# Side chains at the interface: a minibinder for YitH

Our target is the N-acetyltransferase domain of YitH, an uncharacterized N-acetyltransferase from Bacillus subtilis.

Target sequence: DELIKLHEEHVSGLLRLCGQAGWPDYGEQELKLLVQQGRFFGYQNVSGDIISCIGLFLFGRLTSIGLVIVDKEYQRLGLGRRMVNACITQTDENTAIRLCATKEGLPLYEKAGFHTAGSVRKYSCHSFQPYTKKLD

Starting minibinder, 77 residues: QSFTIWLLMPRVTVTPGVPTVFVEEEEIDLDDEDSELTPEEVLDLAEEQIRTLPPEVVAEMEILGQLRGLRAARRRR

Computed backbone of the complex, before any changes:
């Protein structure tokens, strides 16, 4: 089966995949913007459902990969590795490739030849009150 | 106000060659009294990171929501 390019019409499928992956922060409007700003690809089943996706974001000599998701019912069939390998193969040697991965996803990238360069510490704050002493 | 900030450890440059991955750690809630850093300290680290990272990485972080709320939290009046 071939990777297809995903467009705004596929956003409902992306939303479903994000829900399965536990990434509720990407709502429909955010996914529409990401599809417009990046290049998304995926596999479909025989019914036309989107069963996997990968997003590429091109910044000159950097390709950033994100939103690599495979439908739970289609996992362990090599789809994630196929998508990642296709991106690597199509990226010229003068372009860097990077991504951030969950601990659960890390083995996929290690098998695809990624070098672990470090970690990402994630912080959230919901009640920040900036102090505005410097008046007016 | 709220923010969500990702910090790369360590900070690196963008270099062609072998693809690289950074592994995500569990998210730290700064509203927790036991957190090691204050919200202001995290925002300071984020601003320092932006000054030292390649612009391409900063752009990616912004698109992917990894610097969410930083500008609003640091806006002057």
């Amino acid at each position: 089966d071939e990777l297809i390019k995903l467009h705004e019409e596929h956003v409902s499928g992306l939303l479903r995949l994000c829900g399965q992956a536990g990434w509720p922060d990407y709502g429909e409007q955010e996914l529409k913007l990401l599809v417009q700003q990046g290049r998304f690809f995926g596999y479909q089943n025989v019914s036309g459902d989107i069963i996997s996706c990968i997003g590429l974001f091109l910044f000159g000599r950097l390709t950033s990969i994100g939103l690599v998701i495979v439908d739970k019912e289609y996992q362990r069939l090599g789809l994630g590795r196929r998508m990642v390998n296709a991106c690597i193969t199509q990226t010229d040697e003068n372009t860097a490739i990077r991504l951030c991965a969950t601990k659960e996803g890390l083995p996929l990238y290690e098998k695809a030849g990624f070098h672990t360069a470090g970690s990402v510490r994630k912080y959230s704050c919901h009640s920040f009150q900036p102090y505005t002493k410097k008046l007016d | 106000q709220s923010f969500t900030i990702w910090l790369l450890m360590p900070r690196v440059t963008v270099t062609p060659g072998v693809p690289t991955v950074f592994v995500e750690e569990e998210e730290i809630d700064l509203d927790d009294e036991d957190s090691e850093l204050t919200p202001e300290e995290v925002l300071d680290l984020a601003e320092e990171q932006i000054r030292t990272l390649p612009p391409e990485v900063v752009a990616e972080m912004e698109i992917l929501g990894q610097l969410r709320g930083l500008r609003a939290a640091r806006r002057r009046r």

Every structure and binding effect here is inferred by computation rather than measured.

## 1. Val21Gly

Our calculations indicate that Val21Gly strongly disfavors complex formation. Val21 sits in the binder's second strand, nestled against target Leu99, Ala101, Leu106, Phe114 and Thr116. Glycine keeps the backbone hydrogen bonds to target His115 and Ala117 but leaves that largely hydrophobic pocket empty, and probably loosens the strand too. We keep valine.

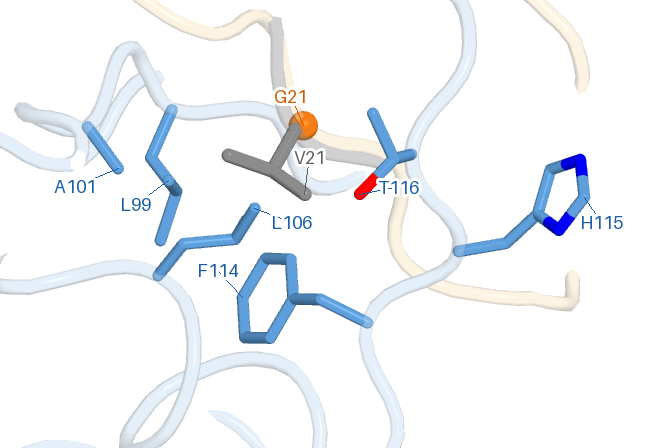
Val21Gly, with the old side chain in gray, the new residue in orange, and target Leu99, Ala101, Leu106, Phe114 and Thr116 in blue. Throughout, dashed lines are the polar contacts of just the one model drawn; a bond that most other predictions lack is treated as absent in the text.

## 2. Phe3Tyr + Glu27Tyr

In silico, the Phe3Tyr + Glu27Tyr variant's affinity falls far below that of the parent sequence, our best design so far. In the first strand, Tyr3 keeps its backbone bond to target Cys125 but loses phenylalanine's packing against Cys125 and Phe128. Binder loop residue 27 still touches target Lys122, while its hydrogen bond to Ser124 gives way to simple contact. Either swap could be responsible, and we take neither.

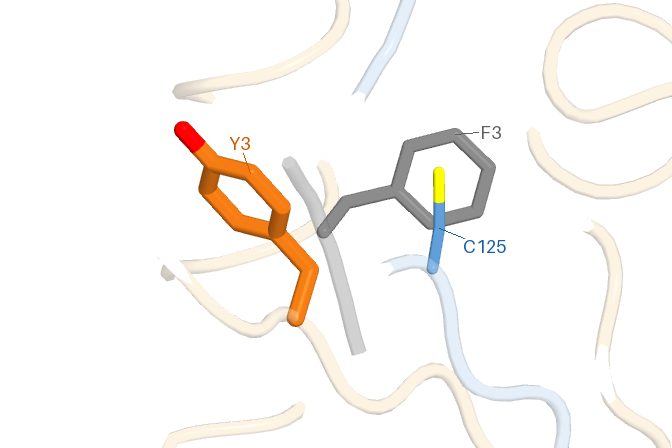
Phe3Tyr beside target Cys125, with the old binder laid onto the new pose.

## 3. Thr4Ser

Now put Thr4Ser on the binder, and predicted affinity roughly matches the parent sequence. Both residues only graze target Tyr123 and Ser124 from the first strand, so threonine's extra methyl group seems to contribute little. Threonine stays.

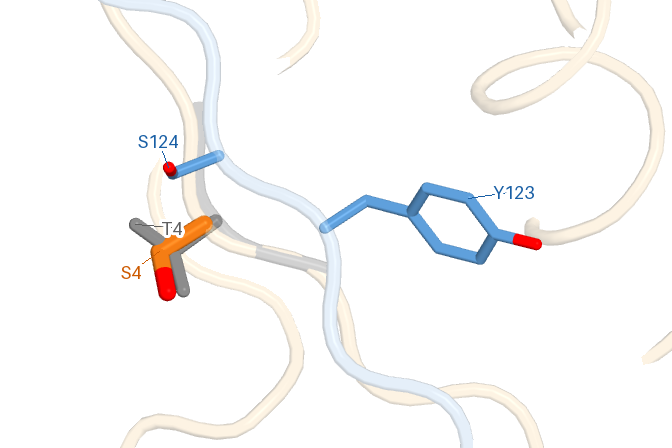
Thr4Ser near target Tyr123 and Ser124.

## 4. Glu24Lys

We calculate that Glu24Lys is about neutral toward complex formation. This second-strand position keeps its backbone bond to target Ala101 and its packing against Ala101 and Thr102. Lysine also reaches target Cys100 and Val120, while binder Trp6 loses touch with Cys100. The charge here appears to matter little, and we stay with glutamate.

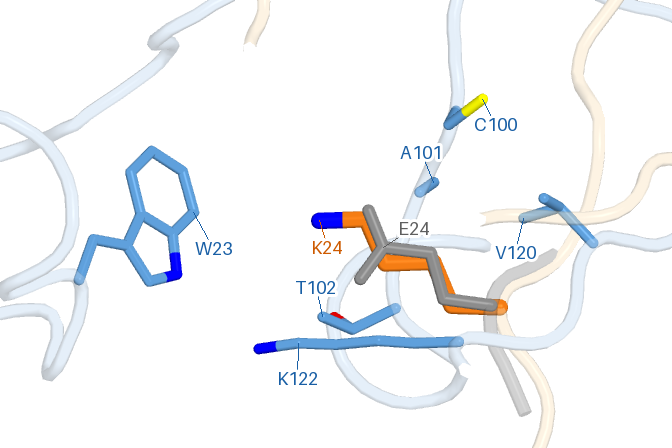
Glu24Lys among target Cys100, Ala101, Thr102 and Val120.

## 5. Leu8Glu + Glu26Asp

The modelled affinity of Leu8Glu + Glu26Asp is on par with the parent sequence. Both original residues hardly reach the target. Now Glu8, in the first strand, lies against target Arg121, and loop residue Asp26 forms a salt bridge with target Lys103. But binder Met9 loses its backbone bond to target Ser119, so gains and losses may cancel. Neither swap is kept.

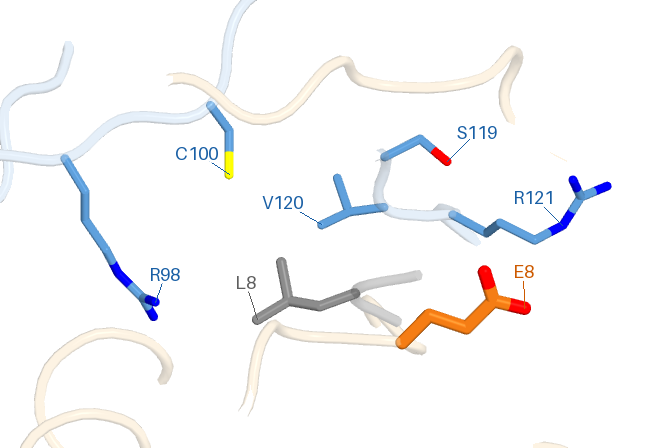
Leu8Glu with target Arg98, Cys100, Ser119, Val120 and Arg121.

## 6. Phe3Tyr

With Phe3Tyr alone on the binder, predicted affinity decreases. Tyrosine still meets target Phe128 and bonds to the Cys125 backbone, but no longer packs against Cys125. Binder Gln1 also lets go of target Phe128 and Pro130, as it did in the double swap. Perhaps the added hydroxyl fits poorly here and displaces the binder's N-terminus. We keep phenylalanine.

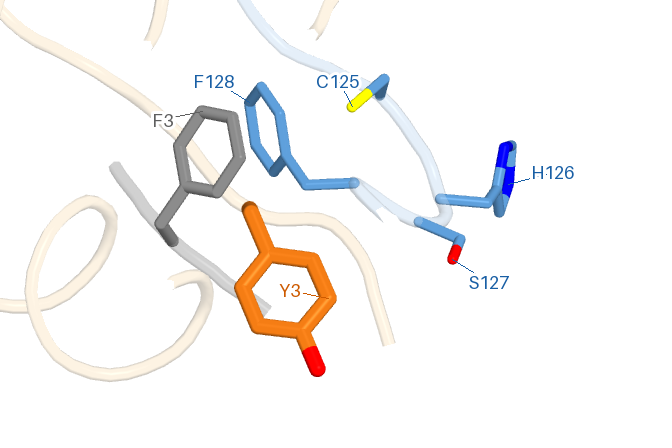
Phe3Tyr alongside target Cys125, His126, Ser127 and Phe128.

## 7. Leu43Tyr + Ala73Ile

Our calculations indicate that Leu43Tyr + Ala73Ile disfavors complex formation. These positions, in the binder's first and third helices, both start out touching target Phe128. Tyr43 holds that contact, Ile73 does not, and binder Arg68 loses its salt bridge to target Glu30. The larger side chains may disturb how the helices sit, though we cannot separate their effects. Both are dropped.

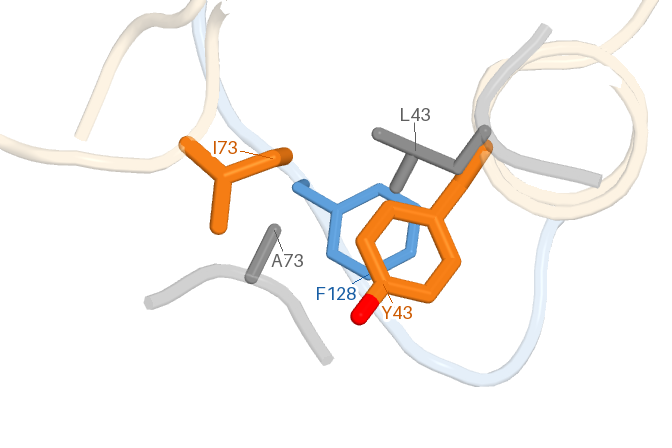
Leu43Tyr + Ala73Ile with target Phe128.

## 8. Val42Lys

In silico, the Val42Lys variant's affinity declines steeply. Val42, in the first helix, rests against target Tyr123. With lysine, the binder has no reliably predicted placement, so we have no new contacts to read. A plausible explanation is that a long, charged side chain cannot settle into a snug hydrophobic space. Valine stays.

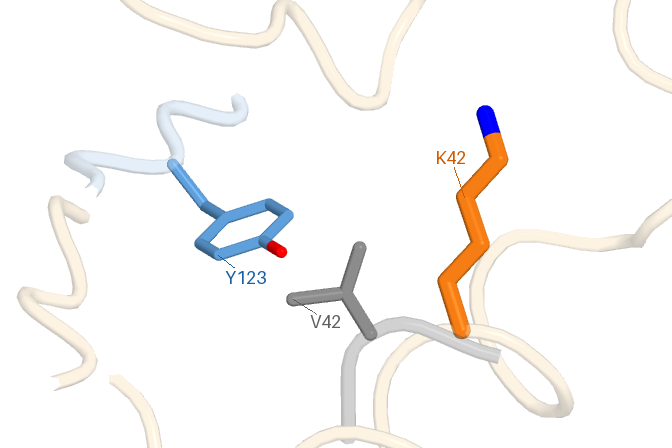
Val42Lys with target Tyr123.

## 9. Leu8Tyr

Put Leu8Tyr on the binder, and predicted affinity increases. Leucine only skimmed the target from the first strand. Tyrosine lies against target Arg98, Cys100 and Val120 and hydrogen-bonds to Arg98, which binder Val12 now touches too. A broad ring with a polar tip seems to suit this mixed surface, even though binder Arg68 loses its salt bridge. This variant becomes the parent sequence.

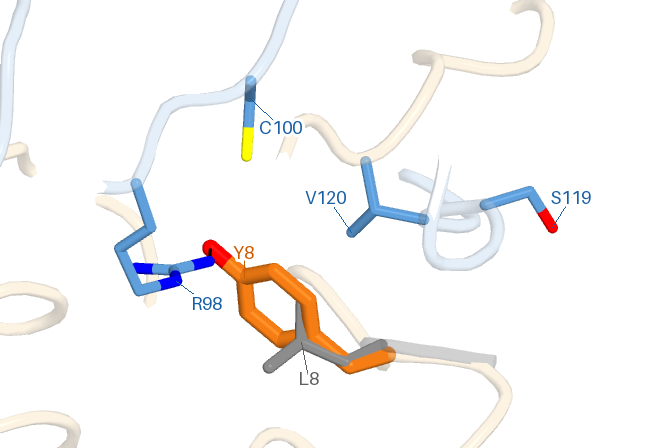
Leu8Tyr with target Arg98, Cys100, Ser119 and Val120.

## 10. Pro19Arg + Ile28Val

We calculate that Pro19Arg + Ile28Val favors complex formation. In the second strand, Arg19 keeps proline's packing against target Ile88, Ile97 and Phe114 and adds a hydrogen bond to the Ala112 backbone. Nearby, binder Gly17 and Val18 gain backbone bonds to target Asn94 and Ile97, respectively. Loop residue Val28 retains isoleucine's contacts and also touches target Arg121.

Removing proline may let the strand pair further along the target, but the swaps arrive together, so neither gets sole credit. Both join Tyr8 in the parent sequence.

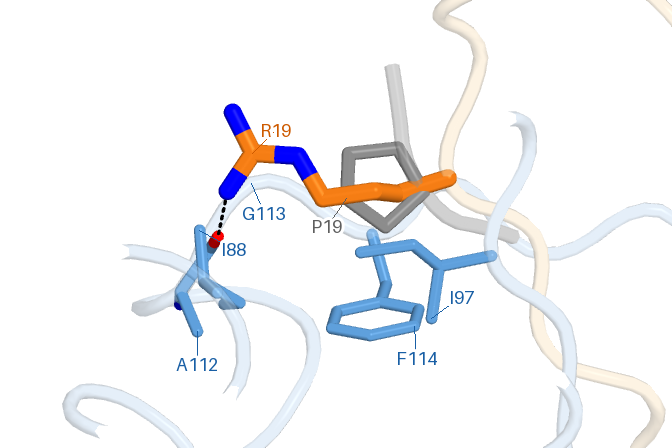
Pro19Arg among target Ile88, Ile97, Ala112 and Phe114.

## 11. Arg19Asn

The modelled affinity of Arg19Asn is level with the new parent sequence. Asparagine gives up target Ile88 and Ala112 and bonds to the Ile97 backbone, while binder Val18 loses its own bond there. So arginine's particular contacts look replaceable, although we retain Arg19.

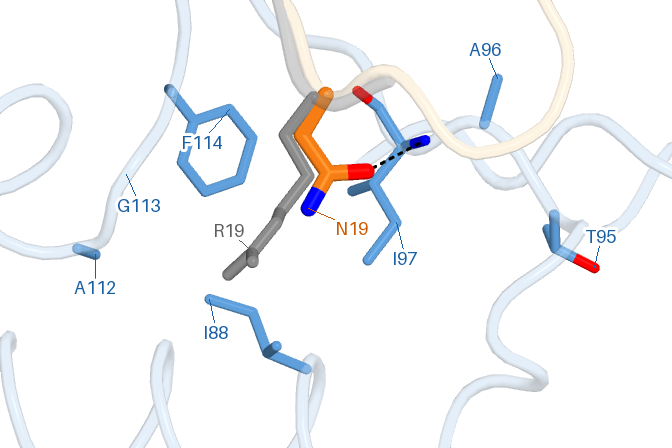
Arg19Asn among target Ile88, Ile97, Ala112 and Phe114.

## 12. Pro10Val

With Pro10Val on the binder, expected affinity is about the same. Proline, in the loop after the first strand, just brushes target Ala117 and Gly118. Valine sits more firmly against Gly118, but other contacts come and go, with binder Val12 leaving target Arg98. Removing a proline brings no evident benefit here, and Pro10 stays.

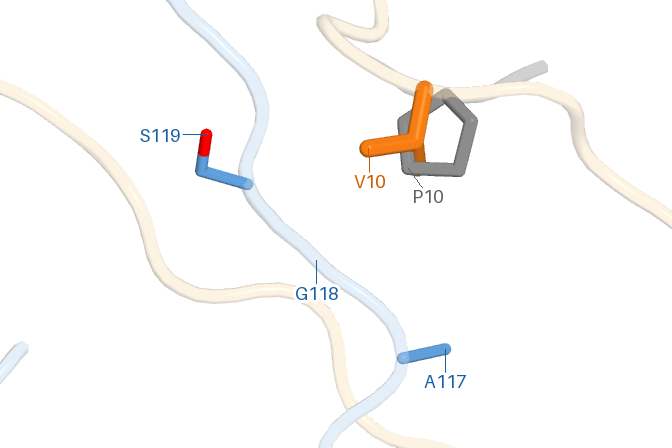
Pro10Val near target Ala117, Gly118 and Ser119.

## 13. Ile5Val

Our calculations indicate that Ile5Val is essentially neutral toward complex formation. This first-strand residue holds target Tyr123 through a backbone hydrogen bond, which valine preserves. Both side chains are beta-branched and comfortable in strands, which probably explains the tolerance. We keep isoleucine.

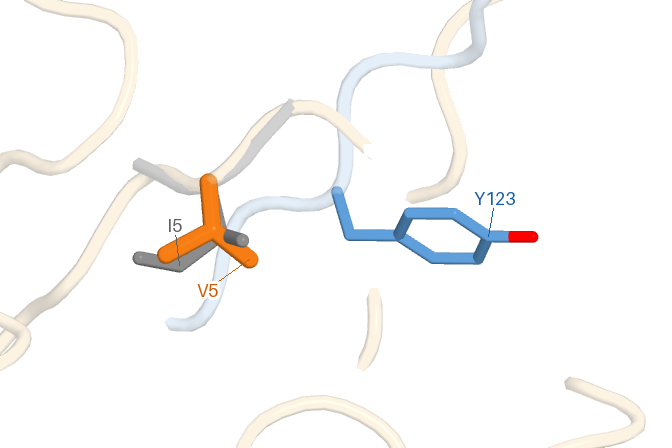
Ile5Val beside target Tyr123.

## 14. Tyr8Ile + Gly17Asp

In silico, the Tyr8Ile + Gly17Asp variant's affinity declines. Isoleucine still touches target Val120, but loses tyrosine's packing against Arg98 and Cys100 and its hydrogen bond to Arg98. In the binder's loop, Asp17 lacks glycine's backbone bond to target Asn94. This fits what Leu8Tyr taught us, though losing glycine's flexibility may also cost something. We carry neither forward.

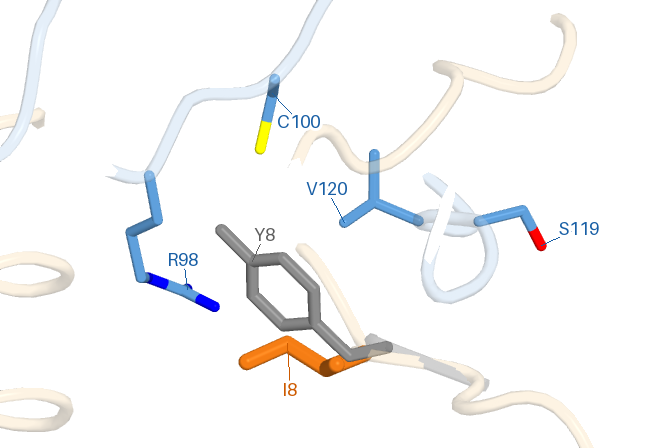
Tyr8Ile with target Arg98, Cys100, Ser119 and Val120.

## 15. Glu25Ile + Leu64Lys

Put Glu25Ile + Leu64Lys on the binder, and predicted affinity holds about steady. Loop residue 25 loses its salt bridge to target Lys103 but keeps its backbone bond to Val120 and its packing against Ser119 and Arg121. In the second helix, Lys64 trades leucine's contacts with target Tyr26 and Phe57 for hydrogen bonds to target Ser64 and the Ile65 backbone. These may compensate, and the parent sequence stands.

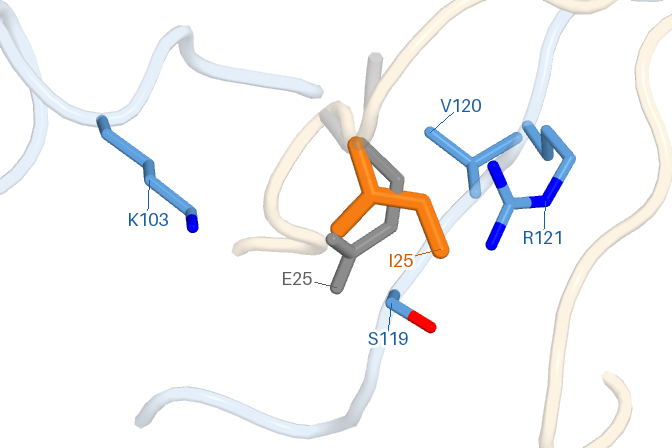
Glu25Ile near target Lys103, Ser119, Val120 and Arg121.

## 16. Phe3Ile

We calculate that Phe3Ile disfavors complex formation. Like tyrosine on its own, isoleucine keeps the backbone bond to target Cys125 and the contact with Phe128, yet fails to pack against Cys125. Hydrophobicity alone is apparently not enough, just as a ring was not. Phenylalanine's flat, nonpolar shape seems the better fit, and it stays.

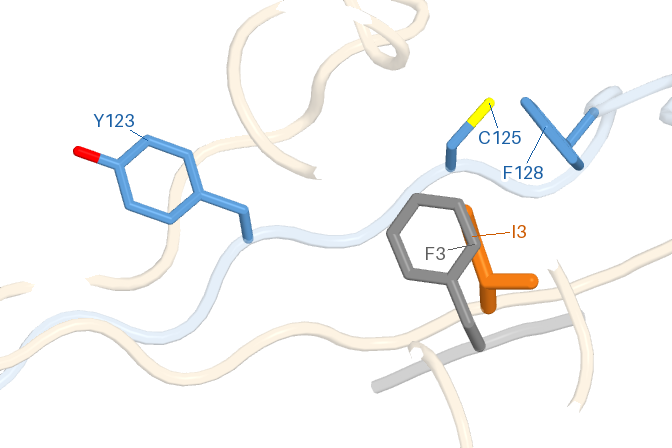
Phe3Ile with target Tyr123, Cys125 and Phe128.

## 17. Asp31Glu

The modelled affinity of Asp31Glu is comparable to the parent sequence. From its binder loop, the longer acid still hydrogen-bonds to the backbone of target His126 and Ser127 and to the Ser127 side chain. Only the bond to the His126 side chain goes, and it appears dispensable. We keep aspartate.

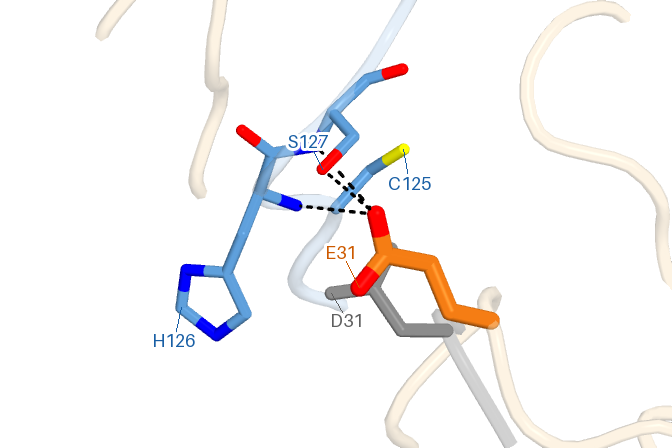
Asp31Glu beside target Cys125, His126 and Ser127.

## 18. Glu25Lys + Glu40Ser

With Glu25Lys + Glu40Ser on the binder, predicted affinity is little changed. Position 25 again loses the salt bridge to target Lys103 while keeping its backbone bond and packing, which suggests its charge is secondary. In the first helix, the short Ser40 scarcely reaches target Phe128, where glutamate made contact. Neither swap is adopted.

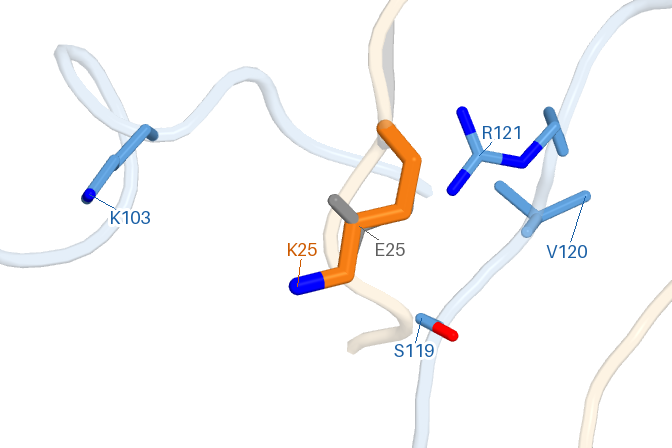
Glu25Lys near target Lys103, Ser119, Val120 and Arg121.

## 19. Met9Arg + Arg77Asn

Our calculations indicate that Met9Arg + Arg77Asn is about neutral toward complex formation. In the first strand, Arg9 preserves methionine's backbone bond to target Ser119. At the binder's C-terminus, neither residue makes lasting contact with the target. These side chains seem to do little at the interface, and we leave both as they were.

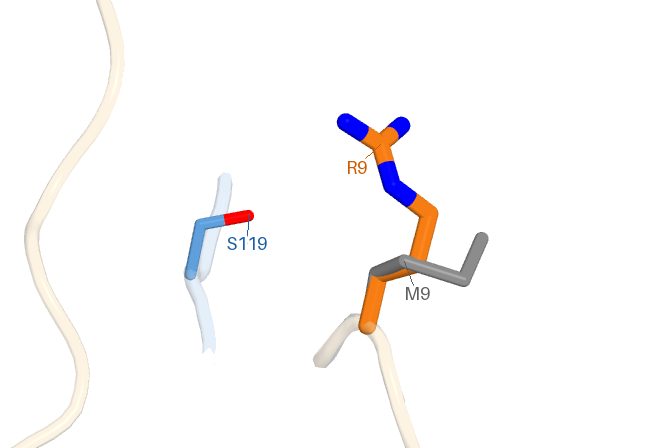
Met9Arg beside target Ser119.

## What this target wants from a binder

The best design carries Leu8Tyr + Pro19Arg + Ile28Val. It is predicted to bind better than the starting design, with a confidently modelled interface.

Final sequence: QSFTIWLYMPRVTVTPGVRTVFVEEEEVDLDDEDSELTPEEVLDLAEEQIRTLPPEVVAEMEILGQLRGLRAARRRR

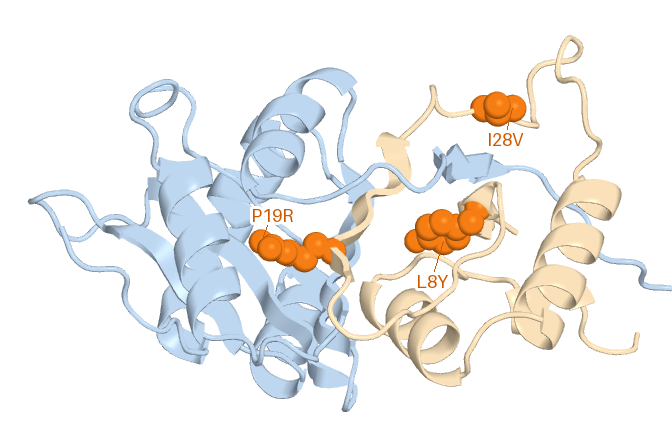
The whole final complex, with the target in pale blue, the binder in pale orange, and the side chains of Leu8Tyr + Pro19Arg + Ile28Val as orange spheres.

So what do the predictions favor? The foundation is backbone pairing: the binder's first strand follows target Ser119 to Cys125, while its second strand and the following loop pair with target Ile97 to Ala101 and His115 to Ser124.

On that framework, they favor valine at binder position 21 for the pocket around target Leu99, Leu106 and Phe114, phenylalanine at 3 against target Cys125 and Phe128, and a compact hydrophobic residue at 42 against target Tyr123. Tyrosine at 8, combining packing with a hydrogen bond to target Arg98, is the one improvement we can assign to a single swap. Arg19 and Val28 are favored as a pair, with asparagine serving about as well at 19. Binder positions 4, 5, 9, 10, 24, 25 and 31 tolerate the swaps tried, including charge reversals at 24 and 25.

The predictions argue against glycine at 21, lysine at 42, and tyrosine or isoleucine at 3, as well as the pairs Leu43Tyr + Ala73Ile and Tyr8Ile + Gly17Asp. Overall, they favor preserving the strand pairing and fitting side chains closely to the surfaces beside it, with individual salt bridges appearing to matter less.